Design review: an antibody Fv against a RelE/ParE family toxin

The target is a type II toxin-antitoxin system RelE/ParE family toxin from Alphaproteobacteria.

Target sequence: MRLRILPAAEDDLFAIGRYIEQSNPEAAARFIASLEERCRQLAHQPHLGPARPDIAADLRFLPHRSYLIFYRIEADVVVVVRVVHGARDVAAVFREAPSAPEPP
Starting antibody, heavy and light chains: VH: QVQLQQSGADLVRPGASVKLSCTASGFTFTFSNMHWVKQRPEQGLEWIGRIFPSDGDTKYAPKFQDKATLTADTSSNTAYLQLSSLTSEDTAVYYCGRISSGASWGQGTTLTVSS VL: DIVMTQSQKLMSTSVGDRVSITCKASQIVDFYLAWYQQKPGQSPKPLIYLASNRHTGVPDRFTGSGSGTDFTLTINNVQSDDLADYFCLQRLSEPVTFGAGTKLELK

The predicted pose of the binder on its target:
Amino acid sequence: MRLRILPAAEDDLFAIGRYIEQSNPEAAARFIASLEERCRQLAHQPHLGPARPDIAADLRFLPHRSYLIFYRIEADVVVVVRVVHGARDVAAVFREAPSAPEPP
Amino acid sequence: QVQLQQSGADLVRPGASVKLSCTASGFTFTFSNMHWVKQRPEQGLEWIGRIFPSDGDTKYAPKFQDKATLTADTSSNTAYLQLSSLTSEDTAVYYCGRISSGASWGQGTTLTVSS
Amino acid sequence: DIVMTQSQKLMSTSVGDRVSITCKASQIVDFYLAWYQQKPGQSPKPLIYLASNRHTGVPDRFTGSGSGTDFTLTINNVQSDDLADYFCLQRLSEPVTFGAGTKLELK
């Protein structure tokens, strides 16, 4: 399947990378590369992540390190909707418009 | 340091094709949507399209669907804009960049299409 | 396509003034609105992302506000270095669309 990253997820990725960069720029690059590989896995195995219909219809998630990759399957496309730290209140994240990214 | 280095100014004849380049550094190129924008003084800014370099997925504005082709080379962190069947309407400055929270734009490439 | 309208084409001001530049979207764009500054012969410079967040290195006299369809860029204590074109863009929906720009000049 093809892979698409929505604007909110792009913003999430920038914020995560910037946060990790503050302590270790090389680790930030490695984390983003590992996340890309994880998302590529979803394109091959779209049903790998459990469903979360309690948050939103057709929403699924996949853990990656301390983060959660939230995605949907739309026809032949895996759509990454958000990438959030696992300690965050995920339901609240999906109810709110994006703002300045928060550190974990 | 985030950098987007675009190819130099070009002067081409009508009917030709041209391939403009944009080389990225300081961010993960493969996982960043790369956008292309056309600027003319009297027409303002126009979005041409974007490419996701990881899988080559593209989206074009309707007016550029038959004019522009976006490609990316992940081994060189370079995005390309190919413009075909050039006319005087293609004379413009072309920018590449990211438009997310991590916005960054190249310096622009001036294309002149003249007889 | 979402049309971005900047009704002010040209604004005359003085150093030290407060200026507000407006941008209106034809459809709701939530917070996916950005402001850019462009000086003659230069590439566009990002100022504001997600309607109200300043990019790194942008002075705090630049503030963005609004949501949905109506957005404002406010420049407090205008400096001579702030004389430029200012335009908005939305990125909620593709195609990405731009305002026509507002030129800020000295009286």
């Amino acid at each position: 399947m093809r892979l698409r990253i929505l604007p909110a997820a792009e913003d999430d990725l920038f914020a995560i990378g910037r946060y990790i960069e503050q302590s270790n720029p090389e680790a930030a690059a490695r984390f983003i590369a590992s996340l890309e590989e994880r998302c590529r896995q979803l394109a091959h195995q779209p049903h790998l992540g459990p469903a979360r219909p309690d948050i939103a219809a057709d929403l699924r998630f996949l853990p990656h390190r301390s983060y959660l990759i939230f995605y949907r399957i739309e026809a032949d496309v895996v759509v990454v909707v958000r990438v959030v730290h696992g300690a965050r209140d995920v339901a609240a994240v999906f109810r709110e418009a994006p703002s300045a990214p928060e550190p974990p | 340091q985030v950098q987007l280095q675009q190819s130099g100014a070009d002067l081409v004849r009508p009917g030709a094709s041209v391939k403009l380049s944009c080389t990225a550094s300081g961010f993960t190129f493969t996982f960043s949507n790369m956008h292309w924008v056309k600027q003319r003084p009297e027409q303002g800014l126009e979005w041409i399209g974007r490419i996701f370099p990881s899988d080559g997925d593209t989206k074009y504005a309707p007016k550029f669907q038959d004019k522009a082709t976006l490609t990316a080379d992940t081994s060189s962190n370079t995005a390309y804009l190919q413009l075909s069947s050039l006319t005087s309407e293609d004379t413009a400055v072309y920018y590449c960049g990211r438009i997310s929270s991590g916005a960054s734009w190249g310096q622009g490439t001036t294309l002149t299409v003249s007889s | 396509d979402i049309v971005m309208t900047q009704s002010q084409k040209l604004m005359s001001t003085s150093v030290g003034d407060r200026v507000s530049i407006t941008c209106k979207a034809s459809q709701i764009v939530d917070f996916y609105l950005a402001w850019y500054q462009q000086k003659p012969g230069q590439s566009p410079k990002p100022l504001i992302y997600l309607a109200s967040n300043r990019h790194t290195g942008v002075p705090d006299r630049f503030t963005g506000s609004g949501s949905g369809t109506d957005f404002t860029l406010t420049i407090n204590n205008v400096q001579s270095d702030d004389l430029a074109d200012y335009f908005c863009l939305q990125r909620l929906s593709e195609p990405v669309t731009f305002g026509a720009g507002t030129k800020l000049e000295l009286k």

Every structure and every gain, loss or tie below is a computational estimate, not a measurement; residues are numbered sequentially along each chain.

1. Round 1 swaps heavy D57E/light Y32F. Set against the starting design, the variant is predicted to be the superior binder, and it becomes the baseline. In CDR-H2, heavy Asp57 forms a salt bridge with target Arg2; Glu57 keeps the negative charge but now only packs against that arginine. In CDR-L1, light Tyr32 rests on target Pro7, while Phe32 reaches Pro7, Ala8 and Pro98. Losing a polar hydroxyl probably suits this nonpolar patch, though the two swaps are not separated.

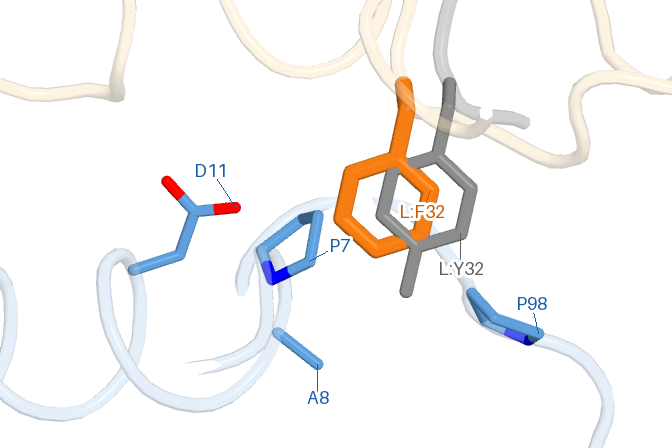
Light Y32F beside target Pro7, Ala8, Asp11 and Pro98, with the old side chain gray, the new one orange and the target blue. Each close-up shows one of several predicted models, with close polar atoms joined by dashes; the discussion ignores those that don't recur across predictions.

2. The next swaps are heavy G102S/light D30S/light R91Y. Relative to the baseline, the combination is likely to be strongly detrimental to binding, so it is dropped. Light Arg91, in CDR-L3, holds target Asp11 through a salt bridge. Heavy Gly102 only grazes Phe14, and light Asp30 has no steady contact. The model cannot place the variant reliably, so its new contacts are unknown. Tyrosine lacks the positive charge that answers Asp11, a plausible cause.

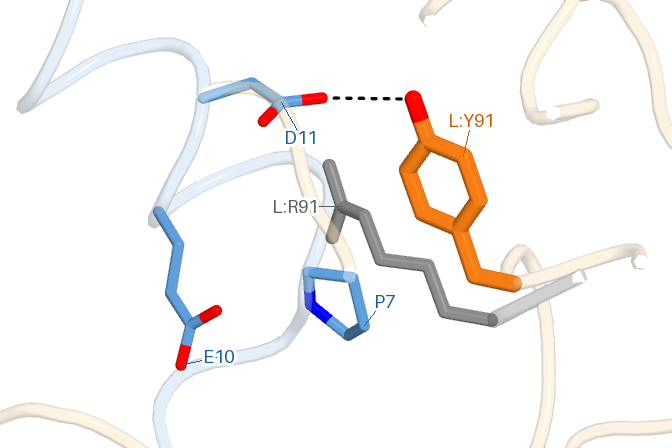
Light R91Y near target Pro7, Glu10 and Asp11.

3. Round 3 pairs heavy F31S/heavy S54L. The model expects this to leave the antibody's hold on the target far looser than the baseline's, and the baseline stays. Heavy Phe31, in CDR-H1, nestles among target Leu3, Ile5, Leu13, Glu36 and Cys39; heavy Ser54, in CDR-H2, hydrogen-bonds to Arg40. No trustworthy pose emerges for the pair. Serine is small and polar where phenylalanine fills a largely greasy site, and leucine cannot replace Ser54's hydrogen bond; either could contribute.

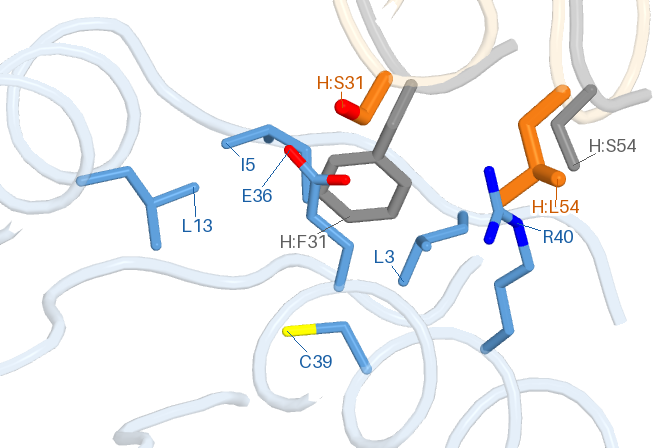
Heavy F31S and S54L, laid onto the earlier pose, near target Leu3, Ile5, Leu13, Glu36, Cys39 and Arg40.

4. The heavy S101A/heavy G102L/light S52R variant — a drop; it is predicted to bind the target much worse than the baseline. In CDR-H3, heavy Ser101 hydrogen-bonds to target Asp11 through both its backbone and its side chain, and touches Phe14. Gly102 brushes Phe14, and light Ser52 has no steady contact. The variant's interface is not modelled with confidence. Alanine has no hydroxyl to keep the side-chain bond, which may explain part of the loss.

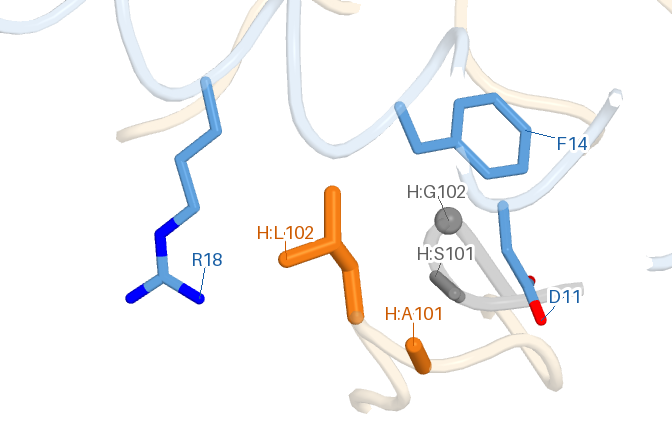
Heavy S101A and G102L near target Asp11, Phe14 and Arg18.

5. For heavy F31V/light F31S, the model expects binding to fall sharply, and the baseline is kept. Light Phe31 makes no steady contact, so attention goes to heavy Phe31 and its neighbors: target Leu3, Ile5, Leu13, Glu36 and Cys39. Valine is nonpolar too, but smaller and without a ring, so it probably fills this site less well. The variant has no dependable pose to confirm that.

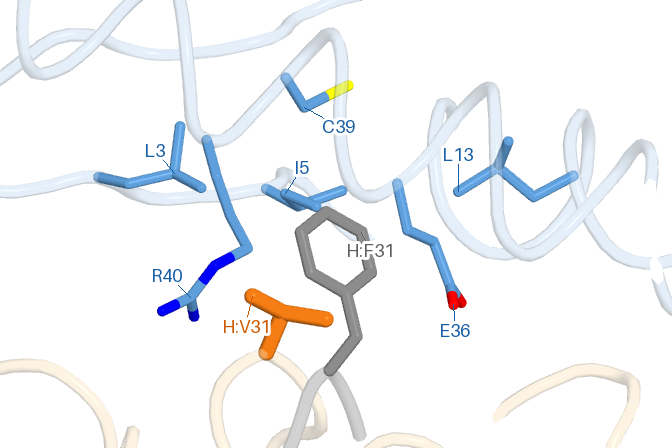
Heavy F31V near target Leu3, Ile5, Leu13, Glu36, Cys39 and Arg40.

6. Binding is examined next for heavy F52Y/light Y49I, and the computed result is a large loss relative to the baseline, which stands. Heavy Phe52, in CDR-H2, lies against target Leu3 and Ile5 on the strands. Light Tyr49, a framework residue, hydrogen-bonds to Arg18, which isoleucine's side chain cannot do. That lost bond is one likely contributor; the hydroxyl added at heavy 52 may be another. The model gives no reliable arrangement for the variant.

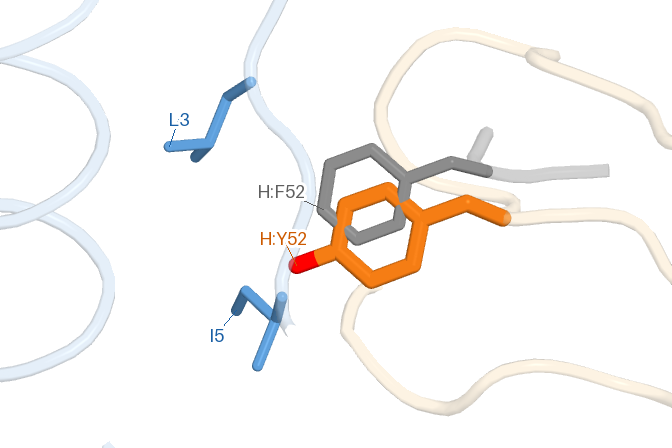
Heavy F52Y near target Leu3 and Ile5.

7. The heavy F31Y/light Y49Q/light R91V variant is set against the baseline, and its predicted binding is far inferior; nothing is carried forward. Heavy Phe31 sits in its mostly nonpolar site, light Tyr49 bonds to target Arg18, and light Arg91 pairs with Asp11. Valine removes the charge behind that last contact, the clearest suspect. Tyrosine at heavy 31 keeps the ring but adds a polar group, and its own effect is hidden here. The new contacts cannot be read.

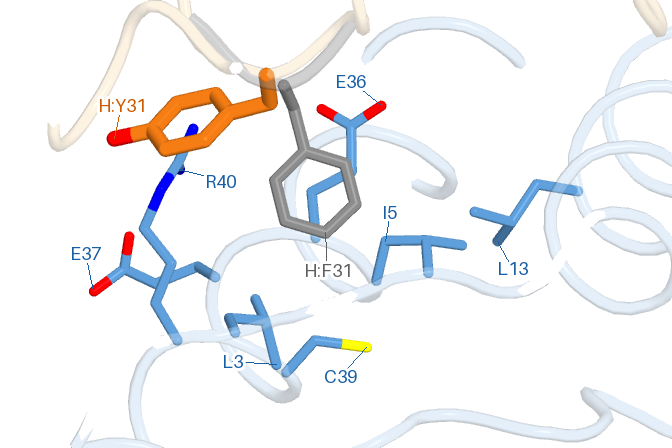
Heavy F31Y, laid onto the earlier pose, near target Leu3, Ile5, Leu13, Glu36, Glu37, Cys39 and Arg40.

8. Heavy S54P/heavy S100L is likely, relative to the baseline, to be severely detrimental to binding, and it is set aside. Ser54 hydrogen-bonds to target Arg40, and Ser100, in CDR-H3, packs against Phe14. Proline's side chain offers no such hydrogen bond, a probable part of the cost. Leucine might seem at home beside Phe14, but the variant settles into no credible pose, so its contribution stays open.

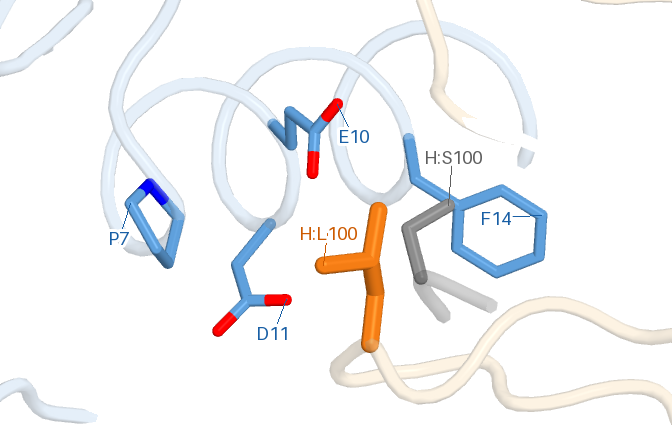
Heavy S100L near target Pro7, Glu10, Asp11 and Phe14.

9. Heavy F31K/light L50Y is predicted to leave the hold on the target much looser than the baseline's, which remains in place. Heavy Phe31 again gives up its contacts with target Leu3, Ile5, Leu13, Glu36 and Cys39. Light Leu50, in CDR-L2, packs on Asp11. A charged lysine is probably a poor match for the leucines and isoleucine, even with Glu36 nearby. What tyrosine does at light 50 cannot be told from this pair, whose pose is uncertain.

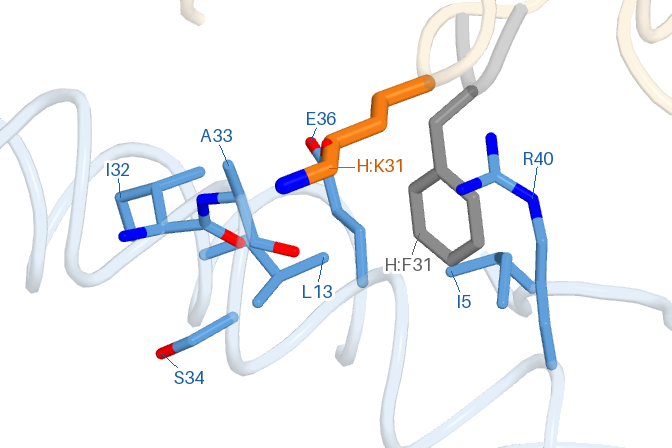
Heavy F31K, laid onto the earlier pose, near target Ile5, Leu13, Ile32, Ala33, Ser34, Glu36 and Arg40.

10. The light F31I/light L50D variant — another drop; it is predicted to bind the target worse, and the baseline stays. This time the contacts can be read. Neither Phe31 nor Ile31 touches the target steadily. Leu50 packs on target Asp11, whereas Asp50 places a second negative charge close to it. Repulsion between like charges is the likely reason.

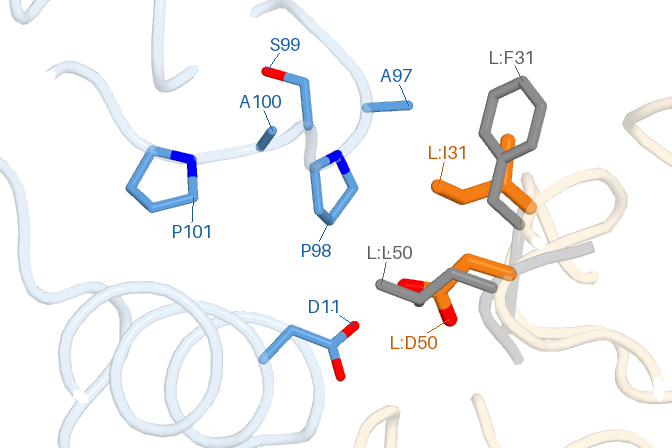
Light L50D and F31I near target Asp11, Ala97, Pro98, Ser99, Ala100 and Pro101.

11. For heavy F52Y/heavy G102Y/light L50N, the model expects binding to fall steeply, so the baseline is unchanged. Heavy Phe52 loses its place against target Leu3 and Ile5, Gly102 its light touch on Phe14, and light Leu50 its packing on Asp11. Tyrosine at heavy 102 is far bulkier than glycine, and crowding is a possible cause. With three swaps and no firm pose, none can be blamed alone.

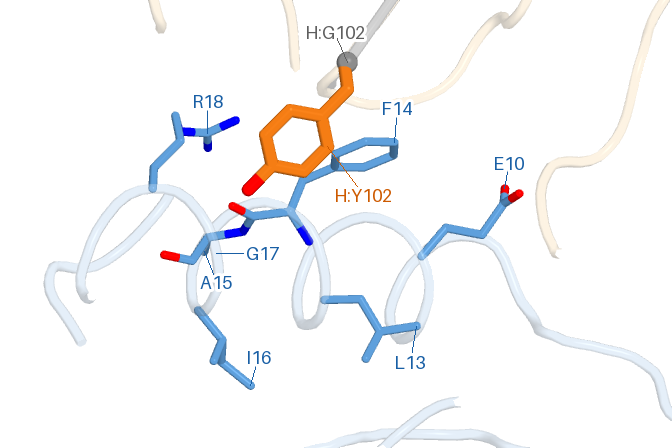
Heavy G102Y, laid onto the earlier pose, near target Glu10, Leu13, Phe14, Ala15, Ile16, Gly17 and Arg18.

12. Binding is examined for light D30E/light R91Y, and the predicted result is a heavy loss relative to the baseline, which is retained. Asp30 has no steady contact, and glutamate preserves its charge. Arg91 carries the salt bridge to target Asp11. Removing that positive charge is therefore the likelier problem, although the pair does not prove it and the variant's pose is unreliable.

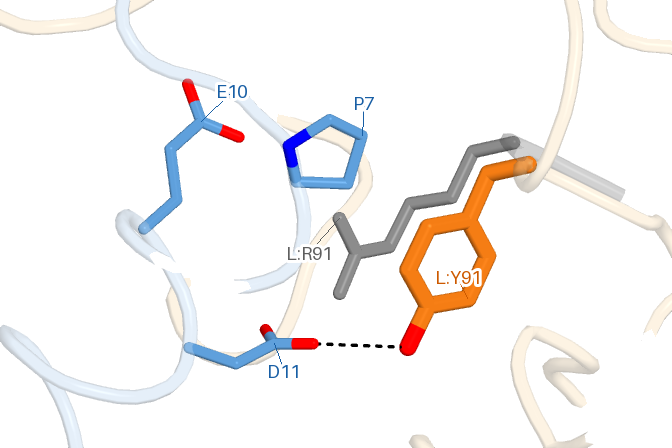
Light R91Y near target Pro7, Glu10 and Asp11.

13. The heavy N33Q/heavy G102S variant is set against the baseline, and its binding is predicted to be superior; both swaps are carried forward. In CDR-H1, Asn33 hydrogen-bonds to target Glu10, while Gln33 packs on Pro7 instead. Ser102 lightly touches Glu10 and Phe14. The pose shifts: heavy Thr28 now bonds to Glu36, the Ser54 side chain bonds to the backbone of Leu3, and heavy Arg50 no longer crowds the like-charged Arg4. Relief of that repulsion may help, but the swaps' shares are unknown.

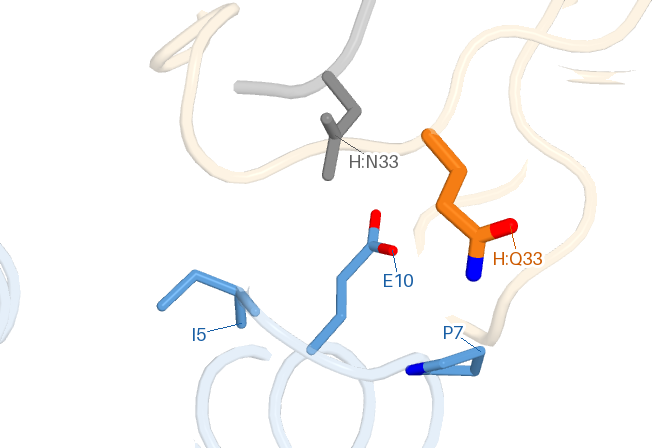
Heavy N33Q near target Ile5, Pro7 and Glu10.

14. Heavy F31M/heavy F52D is likely, relative to the new baseline, to be highly detrimental to binding, and is rejected. Phe31 now packs on target Leu3, Ile5, Glu36, Cys39 and Arg40, and Phe52 on Arg4. Methionine is nonpolar but lacks the aromatic ring, which may matter here. Aspartate could in principle attract Arg4, yet no confident pose shows it doing so.

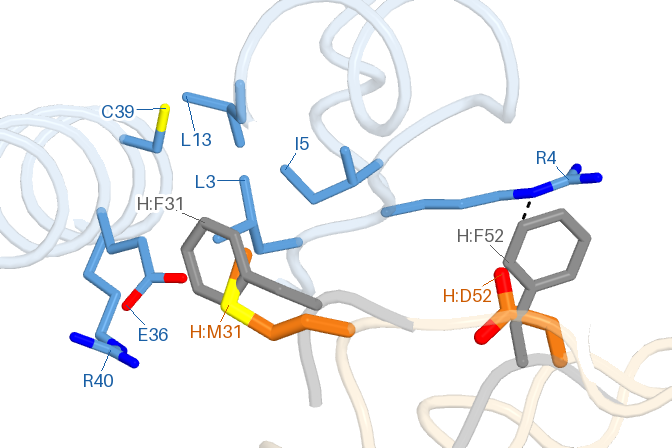
Heavy F31M and F52D near target Leu3, Arg4, Ile5, Leu13, Glu36, Cys39 and Arg40.

15. Light D30S/light R91Y/light P95R is expected to leave the hold on the target much looser than the baseline's, which stays. Asp30 and Pro95 have no steady contact; Arg91 has its salt bridge with target Asp11. Adding an arginine at position 95 evidently does not compensate in the model. The missing charge at 91 is again a reasonable suspect, but the variant's own contacts are unresolved.

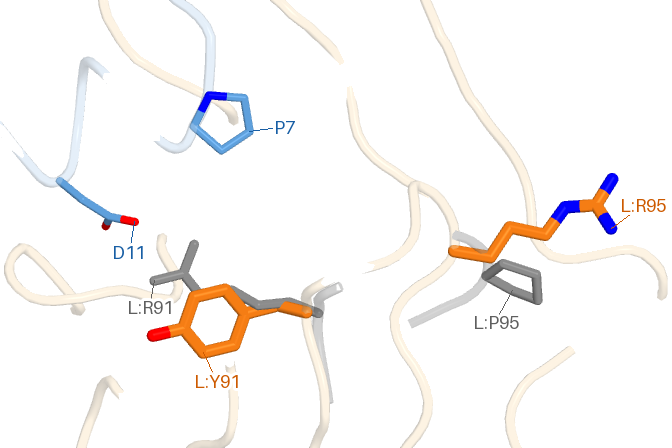
Light R91Y and P95R, laid onto the earlier pose, near target Pro7 and Asp11.

16. The heavy I99L/light S93G variant — no gain, no loss in predicted binding; the baseline stays. Heavy 99, in CDR-H3, and light 93, in CDR-L3, make no steady contact with the target before or after. Isoleucine to leucine is also a mild change between nonpolar side chains of equal size. Little at the interface is altered, which fits the result.

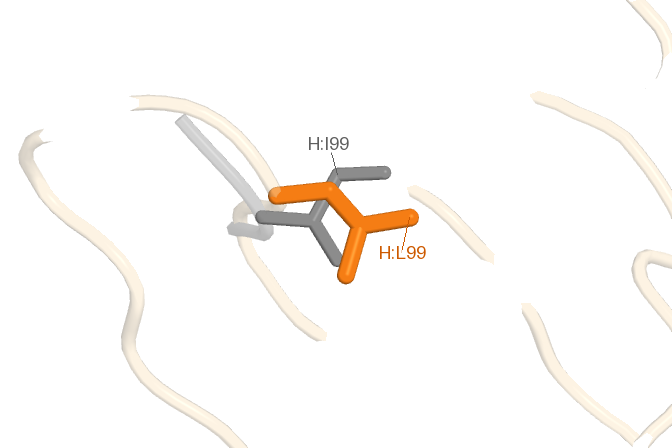
Heavy I99L, with no target residue close enough to be drawn.

17. For light F31Y/light L50F/light H55R, the model expects binding to rise, and the triple becomes the baseline. Leu50 by now only skims target Asp11; Phe50 packs on it. Phenylalanine's larger surface is a plausible reason. Tyr31 and Arg55 gain no steady contact, but their influence cannot be excluded. Elsewhere, heavy Phe52 picks up packing on Leu6.

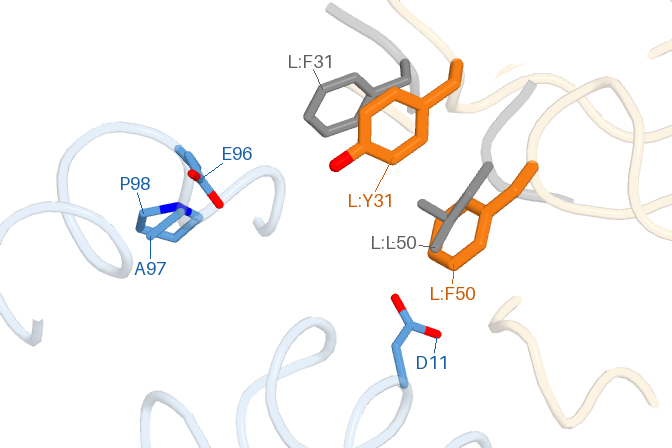
Light F31Y and L50F near target Asp11, Glu96, Ala97 and Pro98.

18. Binding is examined for heavy Q33L/light R54K, and the computed result is a large loss relative to the baseline, which is kept. Gln33 packs on target Pro7, and light Arg54 barely meets Arg18. Leucine is nonpolar and lysine keeps arginine's charge, so the known contacts do not explain so large a drop, and the variant has no clear pose to consult.

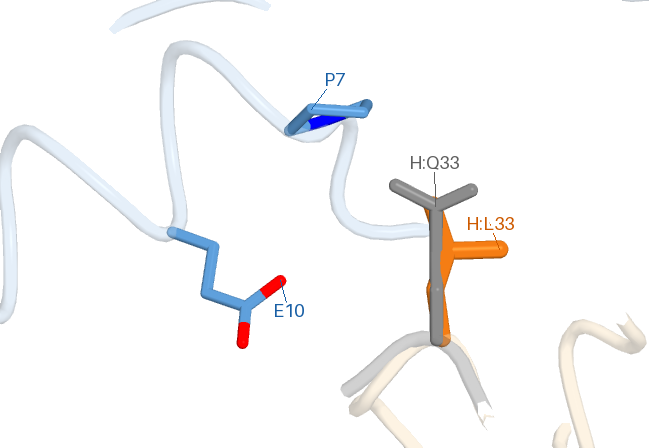
Heavy Q33L, laid onto the earlier pose, near target Pro7 and Glu10.

The best design overall is the one from round 17. It carries heavy N33Q, D57E and G102S with light F31Y, Y32F, L50F and H55R, and is predicted to bind far better than the start.

Final antibody, heavy and light chains: VH: QVQLQQSGADLVRPGASVKLSCTASGFTFTFSQMHWVKQRPEQGLEWIGRIFPSDGETKYAPKFQDKATLTADTSSNTAYLQLSSLTSEDTAVYYCGRISSSASWGQGTTLTVSS VL: DIVMTQSQKLMSTSVGDRVSITCKASQIVDYFLAWYQQKPGQSPKPLIYFASNRRTGVPDRFTGSGSGTDFTLTINNVQSDDLADYFCLQRLSEPVTFGAGTKLELK

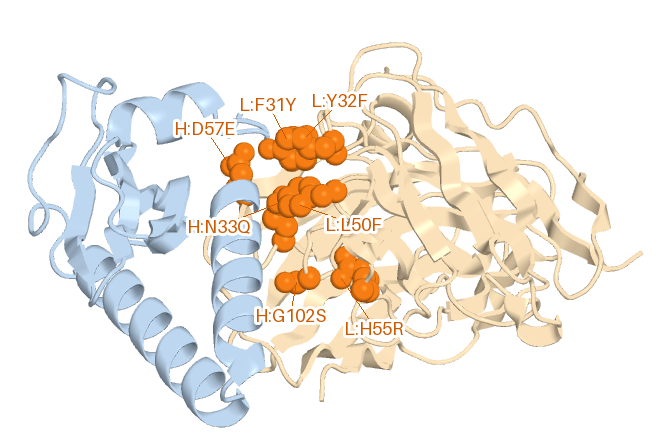
The whole final complex, with the target pale blue, the antibody pale orange and the side chains that differ from the start shown as orange spheres.

What the predictions favor is a nonpolar anchor from the heavy chain and a charged one from the light. Keep phenylalanine at heavy 31, against Leu3, Ile5 and Cys39: serine, valine, tyrosine, lysine and methionine all appear only in much weaker variants, though always with a partner swap. Phenylalanine at heavy 52 is also the safer choice, since tyrosine and aspartate fare badly in combination.

Keep a positive charge at light 91 for Asp11; tyrosine and valine there always accompany large losses. At light 50, a nonpolar side chain is favored, with phenylalanine in the best design. Avoid acid there, beside Asp11; tyrosine and asparagine remain unproven on their own. Light Tyr49 looks worth keeping too.

Small, hydrogen-bonding serines suit heavy 54 and 101. At heavy 33, glutamine is favored over leucine, with the reason unclear. Heavy 102 accepts serine in one good combination, while leucine and tyrosine appear only in poor ones. Glutamate at heavy 57 ends up in a salt bridge with Arg4, so an acid belongs there, and phenylalanine at light 32 suits the nearby nonpolar surface.